The target is SsrA-binding protein from Mesoplasma florum.

Target sequence: MGEHVIALNKKAKFNYEILETWEAGIELYGPEIKSIRNHEANIAEAFILIRKKEAFLINANIKKYDYANFVKGIDPLRTRKLLLHKKEINKILKRVMLEKLTIVPLRLYLKGNYAKLEIGLGRGKKIHDKRETIKKRDIERKEMRKYKY

Starting antibody Fv, numbered sequentially along each chain: VH: QVQLVQSGAEVKKPGASVKVSCKASGYTISEYIISWVRQAPGQGIEWMGWIYDDVEVENYAQKVQGRVTMTTDRSTSTAYMDLRSLRSDDTAVYYCARMNAYFPNVSYPNDRNVVWGQGTTVTVSS VL: DVVMTQSPLSLPVTLGQPASISCRSSQSLRHPLGIDLLNWFQQRPGQSPRRLIYKVSNRASGVPDRFSGSGSGTDFTLKISRVEAEDVGFYYCMQSSESSYTFGGGTKVEIK

Structure prediction before any mutation:
Amino acid sequence: MGEHVIALNKKAKFNYEILETWEAGIELYGPEIKSIRNHEANIAEAFILIRKKEAFLINANIKKYDYANFVKGIDPLRTRKLLLHKKEINKILKRVMLEKLTIVPLRLYLKGNYAKLEIGLGRGKKIHDKRETIKKRDIERKEMRKYKY
Amino acid sequence: QVQLVQSGAEVKKPGASVKVSCKASGYTISEYIISWVRQAPGQGIEWMGWIYDDVEVENYAQKVQGRVTMTTDRSTSTAYMDLRSLRSDDTAVYYCARMNAYFPNVSYPNDRNVVWGQGTTVTVSS
Amino acid sequence: DVVMTQSPLSLPVTLGQPASISCRSSQSLRHPLGIDLLNWFQQRPGQSPRRLIYKVSNRASGVPDRFSGSGSGTDFTLKISRVEAEDVGFYYCMQSSESSYTFGGGTKVEIK
Repeated sequence: MGEHVIALNKKAKFNYEILETWEAGIELYGPEIKSIRNHEANIAEAFILIRKKEAFLINANIKKYDYANFVKGIDPLRTRKLLLHKKEINKILKRVMLEKLTIVPLRLYLKGNYAKLEIGLGRGKKIHDKRETIKKRDIERKEMRKYKY
Repeated sequence: QVQLVQSGAEVKKPGASVKVSCKASGYTISEYIISWVRQAPGQGIEWMGWIYDDVEVENYAQKVQGRVTMTTDRSTSTAYMDLRSLRSDDTAVYYCARMNAYFPNVSYPNDRNVVWGQGTTVTVSS
Repeated sequence: DVVMTQSPLSLPVTLGQPASISCRSSQSLRHPLGIDLLNWFQQRPGQSPRRLIYKVSNRASGVPDRFSGSGSGTDFTLKISRVEAEDVGFYYCMQSSESSYTFGGGTKVEIK
């Protein structure tokens, strides 16, 4: 894939087991794509909301593009519509509602002249399960050190 | 203003079917989850399932899976619960409810209030 | 299915005194986004149920502030600070943390 990654949701795989992914378009204003090309975007605190069969990216930070002399800028945190097929939105909704899954943003990237968002359908990791995984790795490391020559 | 009005009491024999209706007024039925519960005489509340017409998804309790079908008719603003192969332990008051579950990725207009139908008594006896 | 266990099953109370109902789930009710999905319902004699509390501690519209909910994870409590005559009836907890909902067995509140 001829993709240029701009921003990652680094904690997504820590918090979720990602089961399925989709590529979404993003409705942007012209200045916003310029900020994205400059790597001036952050999706770490962003989330996805579905309303009336439309998907939205909430709380994604796309920095104001101040190259042009605009008196009023675009809100960096404005809600942005995600461009997905209705079949994709319906599948996401069904799995969220039936399987208790969560749809999360994973990465923001450029594909040619267009900004795209990879979104993932994930199962939340329980606090107990995460602690056991970390504890198990730590135990294995300590045992290997003892055993080493 | 928002109301759910259910069909009248039914007496059935084992092996028959019953179809309970739940007419909604004061809102658009397809935009909300409709849940169905039942309450046997002297017993607690048992969830049977829900339907969300807007996404064409249904979810049924395992105890009644395979015997129940939940549907809606948008033109008459009516939800239906069809329970087949009736047994004596299906004797209960059946309720429909507008009961939205919380799904963090899904926006609903009002999570605070549940609207209940008046209940429909279904008696299954030989 | 998530099993919801209530105690006590019967709760005789004196008017004006506090009452407390316990609800325990067979697994955590925590949604991955940090919200516990536990509801409390009241059913007065001969009436349809009504929701008192959603998301553990949020009172539904029109519910008196003498009702409060608390707890997290698997252990939850409904409290009535001063029981009134109109509070007689059955109380149910319900989990909505799974796509299949389940109710507790109920607690009958009655005046001594």

All structures and effects described here come from computation, and none has been measured by experiment.

The first design combines heavy-chain Val106Leu and Tyr108Glu, and it ranks level with the starting antibody, which remains the current lead. In CDR-H3, Val106 rests on target Leu93, and the longer leucine also reaches Ile50 and Met97. Position 108 stays peripheral, trading a glancing contact with target Met97 for equally faint ones with Lys52 and Met144. The wider hydrophobic contact brings no net predicted gain in this pairing.

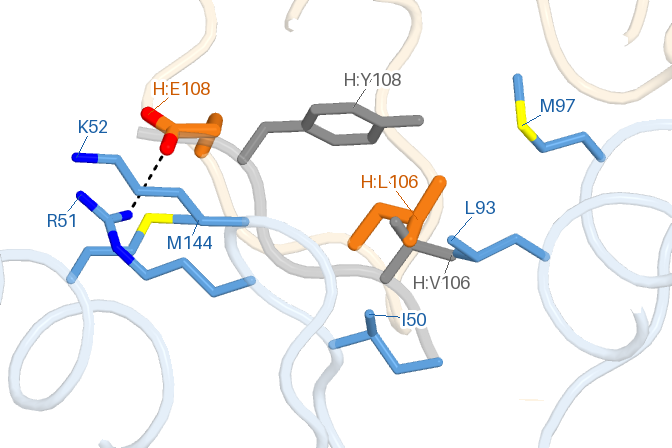
Heavy-chain Val106Leu and Tyr108Glu near target Ile50, Lys52, Leu93, Met97 and Met144, with old side chains gray, new ones orange and target residues blue. Dashes in these pictures mark polar contacts in a single prediction; a bond that most other predictions lack is treated as absent in the text.

With heavy-chain Tyr52Arg and light-chain Pro32Asn and Ser97Gln, computed binding is essentially unchanged. Arginine lies against target Met97 as the CDR-H2 tyrosine did, suggesting that an aromatic ring is dispensable there. In CDR-L1, the proline's contact with target Gly124 gives way to weak touches around that residue, while Gln97, like the serine, only grazes target Lys100.

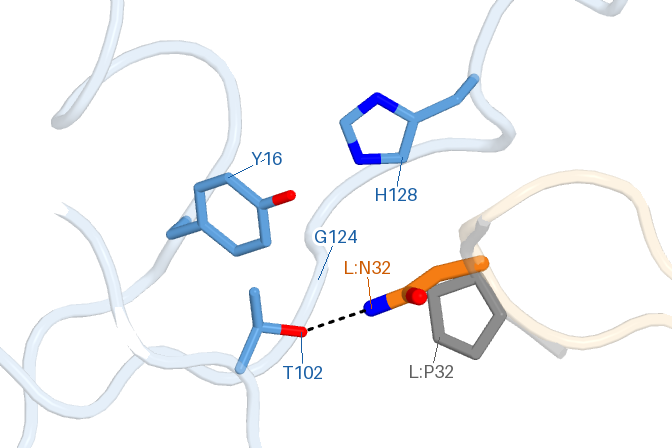
Light-chain Pro32Asn beside target Tyr16, Thr102, Gly124 and His128.

Heavy-chain Tyr52Val and Phe103Asp, together with light-chain Glu98Asp, leave the ranking about where it was. Even valine maintains the contact from position 52 to target Met97. At 103 in CDR-H3, the phenylalanine's contact with that methionine is exchanged for a salt bridge to target Lys100, and the two may roughly offset each other. Light-chain residue 98 remains marginal.

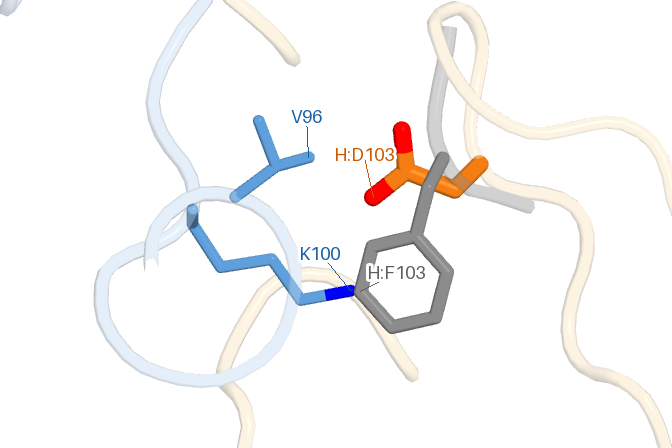
Heavy-chain Phe103Asp with target Val96 and Lys100.

A design carrying light-chain Ser97Asp, Glu98Trp and Ser99Trp in CDR-L3 performs much like the current lead in silico. The first two positions lose their faint contact with target Lys100. Ser99 touched target Leu98 and hydrogen-bonded to its backbone, whereas Trp99 bonds to the backbone of Val96 and Met97 and leans against Met97 and Lys100. The pose shifts, and heavy-chain Trp50 and Asn59 lose target Leu98, so the bulky ring appears to rearrange the interface without improving it.

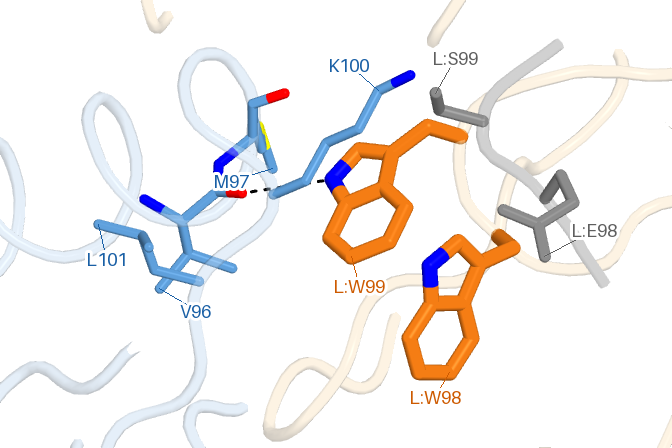
Light-chain Ser99Trp and Glu98Trp near target Val96, Met97, Lys100 and Leu101.

Heavy-chain Phe103Arg with light-chain His31Asn outperforms the starting antibody in silico and becomes the current lead. Where phenylalanine met only target Met97, arginine lies along both Val96 and Met97 and hydrogen-bonds to the Met97 backbone. Asn31 gives up the histidine's slight contacts with target Lys100 and Thr102, while light-chain Ser97 gains a hydrogen bond to Lys100. Arginine's long stem and polar tip plausibly suit this helix end, but either substitution could be responsible.

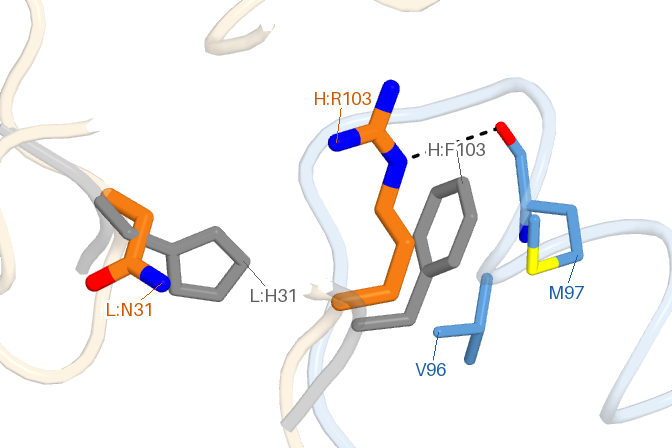
Heavy-chain Phe103Arg and light-chain His31Asn, with target Val96 and Met97.

Pairing heavy-chain Arg103Tyr with Ser107Ala makes no clear difference to computed binding, and neither is kept. Tyrosine retains target Met97 but loses Val96 and the backbone hydrogen bond. Ala107 reproduces the serine's contacts with target Leu49 and Arg51 and its main-chain hydrogen bond to Ile50, none of which seems to need a hydroxyl.

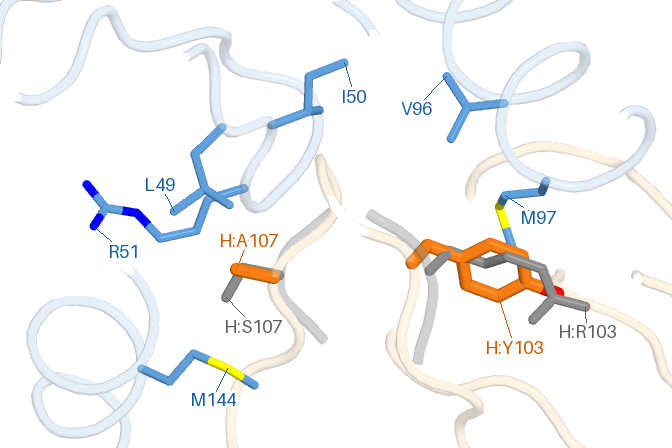
Heavy-chain Ser107Ala and Arg103Tyr beside target Leu49, Ile50, Arg51, Val96 and Met97.

The design with heavy-chain Trp50Val and light-chain Ser97Asn ranks far worse, and no reliable complex is predicted for it. In the current lead, Trp50 of CDR-H2 covers target Met97 and Leu98, and Ser97 hydrogen-bonds to Lys100. Valine is probably too small to replace the indole against this hydrophobic surface, although the light-chain substitution may share the blame.

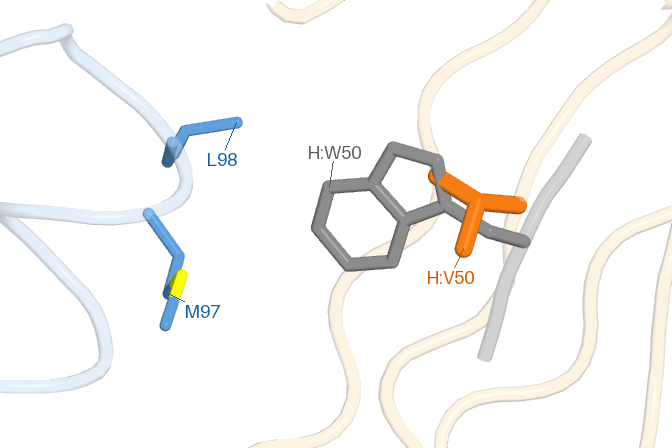
Heavy-chain Trp50Val with target Met97 and Leu98.

When heavy-chain Ser107Ala is combined with light-chain Ser96Asp, computed binding goes up sharply, and this design becomes the current lead. Ala107 keeps the serine's contacts with target Leu49, Ile50 and Arg51 and adds Met144, while heavy-chain Val106 gains Met97. Neither serine nor aspartate at light-chain 96 touches the target steadily. These modest changes do not explain so large a gain. The alanine brought no net improvement alongside Arg103Tyr, which hints at a role for the aspartate, but neither is tested alone.

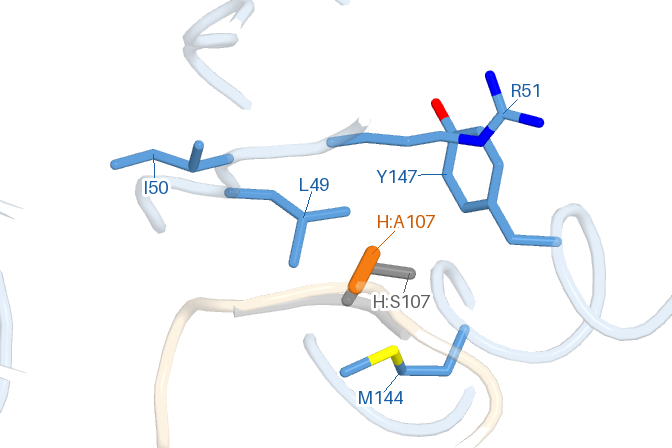
Heavy-chain Ser107Ala among target Leu49, Ile50, Arg51, Met144 and Tyr147.

Heavy-chain Asn59Gln and Val106Thr with light-chain Arg30Ser underperform badly in silico, leaving the binding mode uncertain. In the current lead, Asn59 touches target Leu98, Val106 sits against Leu93 and Met97, and Arg30 only brushes Lys100. Threonine would put a hydroxyl on a hydrophobic patch that earlier accepted leucine. That is a plausible cost, though it cannot be separated from the other substitutions.

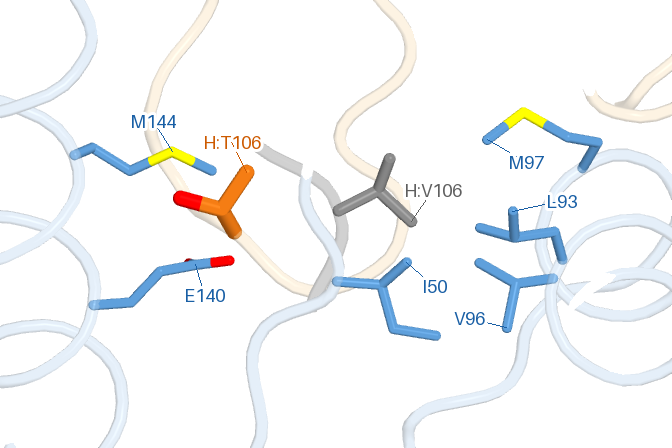
Heavy-chain Val106Thr, laid onto the current lead's pose, near target Ile50, Leu93, Val96 and Met97.

Computed binding goes down with light-chain Pro32Gln and Leu33Glu. The proline lay against target Lys100, Leu101 and Thr102, whereas glutamine offers only a hydrogen bond to Thr102. Glu33 loses the leucine's light, scattered contacts, including those with target Lys136 and Arg137, despite their complementary charge. Heavy-chain Tyr102 also loses target Glu140, so the polar pair may loosen the neighboring CDR-H3 as well.

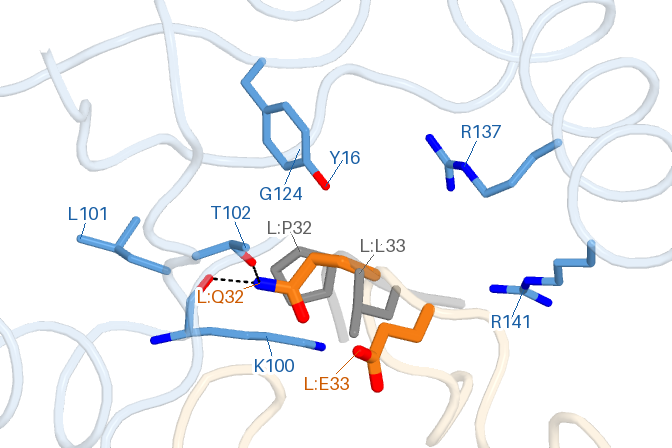
Light-chain Pro32Gln and Leu33Glu near target Tyr16, Lys100, Leu101, Thr102 and Arg137.

Heavy-chain Arg103Lys with light-chain Gly34Ser also ranks worse than the current lead. Lysine touches target Met97 and hydrogen-bonds to its backbone but lacks the arginine's contact with Val96. Ser34 turns the glycine's faint approaches into a contact with target Thr133 and a backbone hydrogen bond to Arg137. Losing Val96, or the flexibility of glycine, may outweigh these additions, but the contacts do not settle the cause.

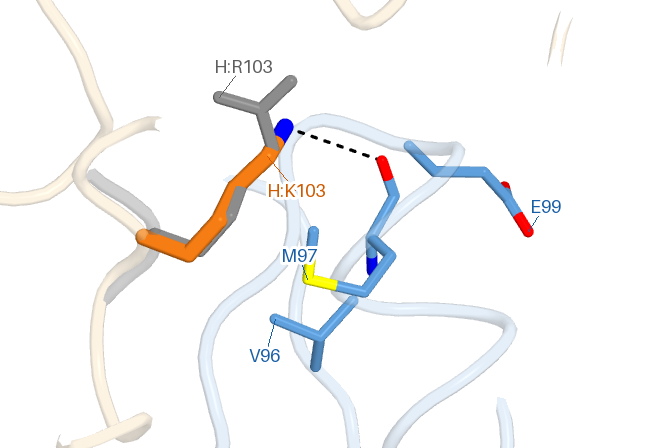
Heavy-chain Arg103Lys beside target Val96, Met97 and Glu99.

A design uniting heavy-chain Ile33Glu and Arg103Tyr with light-chain Arg30Leu ranks better and takes over as the current lead. Tyr103 preserves the arginine's contacts with target Val96 and Met97 and extends to Lys100. Residue 33 of CDR-H1 only skims target Met97 before and after, and Leu30 loses the arginine's slight touch on Lys100. Elsewhere, heavy-chain Asp54 exchanges a backbone hydrogen bond for a salt bridge with target Lys53. Removing positive charge may help against this lysine-rich surface. Tyrosine gave no net gain in its earlier combination, however, so the credit stays with the set.

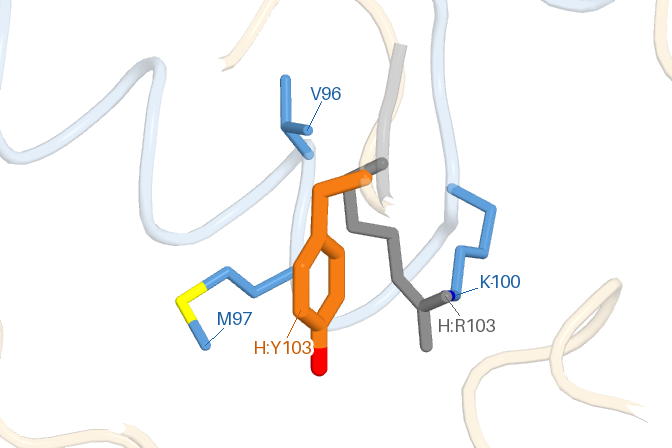
Heavy-chain Arg103Tyr with target Val96, Met97 and Lys100.

Heavy-chain Val55Ile and Ala107Leu neither raise nor lower computed binding appreciably. Isoleucine meets the same target residues as valine: Asn90, Leu93 and Lys94. Leu107 keeps the alanine's contacts with target Leu49, Ile50 and Arg51 and also reaches Met144 and Tyr147. Both sites seem to have room for bulk without rewarding it.

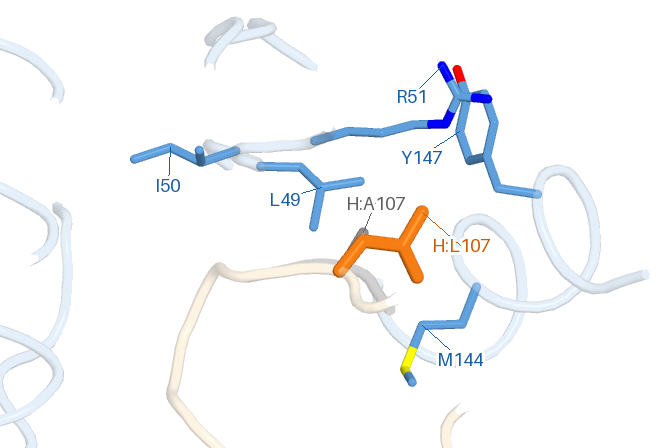
Heavy-chain Ala107Leu among target Leu49, Ile50, Arg51, Met144 and Tyr147.

With heavy-chain Tyr103Arg and light-chain Pro32Asn, the design underperforms the current lead in silico. Arginine hydrogen-bonds to the backbone of target Met97, but it loses the tyrosine's contact with Val96 and brings its charge close to Lys100. Asn32 touches target Tyr16 and Gly124 just as proline did. Repulsion is a reasonable inference for this pose, although arginine belonged to an earlier improvement, so any penalty probably depends on its surroundings.

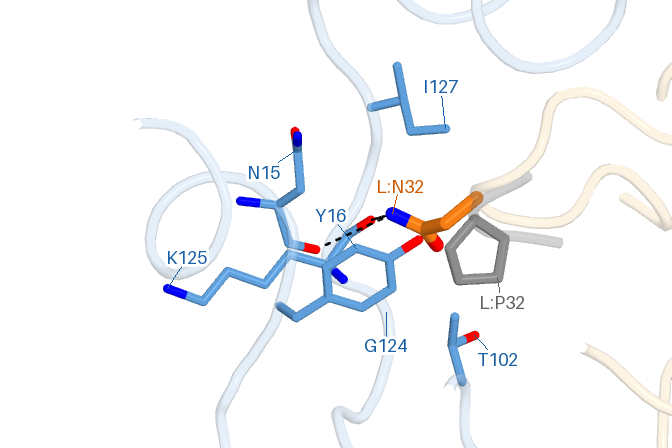
Light-chain Pro32Asn near target Asn15, Tyr16, Thr102 and Gly124.

Heavy-chain Asn105Val with Asn110Tyr lowers computed binding. Asn105 hydrogen-bonds to the backbone of target Ile48 and Ile103 and touches Phe47. Valine loses these interactions, though it keeps the main-chain bond to Ile50 and lies against Val96, Thr102 and Ile103. Tyr110 gives up only a faint contact with target Lys148. The likelier cause is therefore the missing amide, since a hydrocarbon cannot satisfy the polar backbone of these strands.

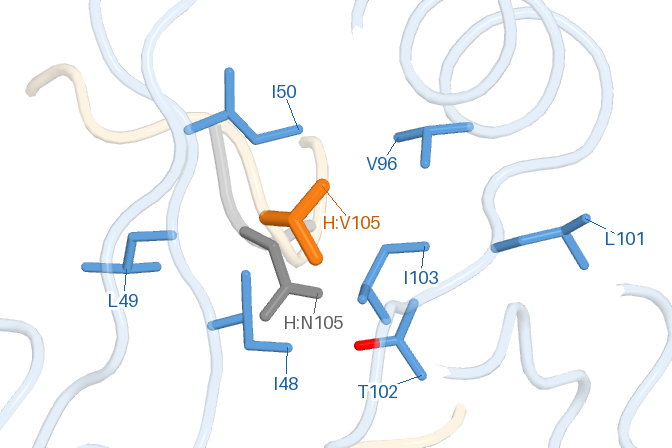
Heavy-chain Asn105Val among target Ile48, Ile50, Val96, Thr102 and Ile103.

The best design overall carries heavy-chain Ile33Glu, Phe103Tyr and Ser107Ala with light-chain Arg30Leu, His31Asn and Ser96Asp. It ranks far better than the starting antibody, and its interface is predicted with confidence.

Final sequence: VH: QVQLVQSGAEVKKPGASVKVSCKASGYTISEYEISWVRQAPGQGIEWMGWIYDDVEVENYAQKVQGRVTMTTDRSTSTAYMDLRSLRSDDTAVYYCARMNAYYPNVAYPNDRNVVWGQGTTVTVSS VL: DVVMTQSPLSLPVTLGQPASISCRSSQSLLNPLGIDLLNWFQQRPGQSPRRLIYKVSNRASGVPDRFSGSGSGTDFTLKISRVEAEDVGFYYCMQDSESSYTFGGGTKVEIK

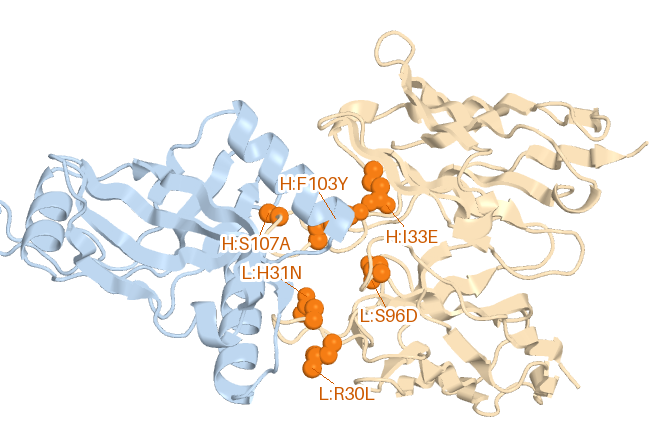
The whole final complex, with the target pale blue, the binder pale orange and side chains that differ from the start as orange spheres.

The predictions favor a binder that joins backbone hydrogen bonding on the target's strands with hydrophobic cover of the helix bearing Leu93, Val96, Met97 and Leu98. For the strands, they favor asparagine at heavy-chain 105 and a residue at 107 that pairs its main chain with target Ile50, for which alanine suffices. For the helix, they favor tryptophan at heavy-chain 50, aliphatic side chains at 55 and 106, and a large residue at 103 that spans target Val96 and Met97, tyrosine in the best design. Heavy-chain 52 is more permissive.

Around this core, heavy-chain Asp54 pairs with target Lys53, and heavy-chain Tyr102 with Glu140. Light-chain Ser99 bonds to the backbone of target Leu98, and the backbone of light-chain Asp96 to Lys100, while light-chain Pro32 and Leu33 supply nonpolar contact. Because the substitutions came in groups, the cautions are inferences: avoid shrinking heavy-chain Trp50, removing the Asn105 amide, making Val106 polar, making light-chain 32 and 33 polar together, or crowding target Lys100 with positive charge. Added bulk that merely touches more of the target brings no reliable predicted gain.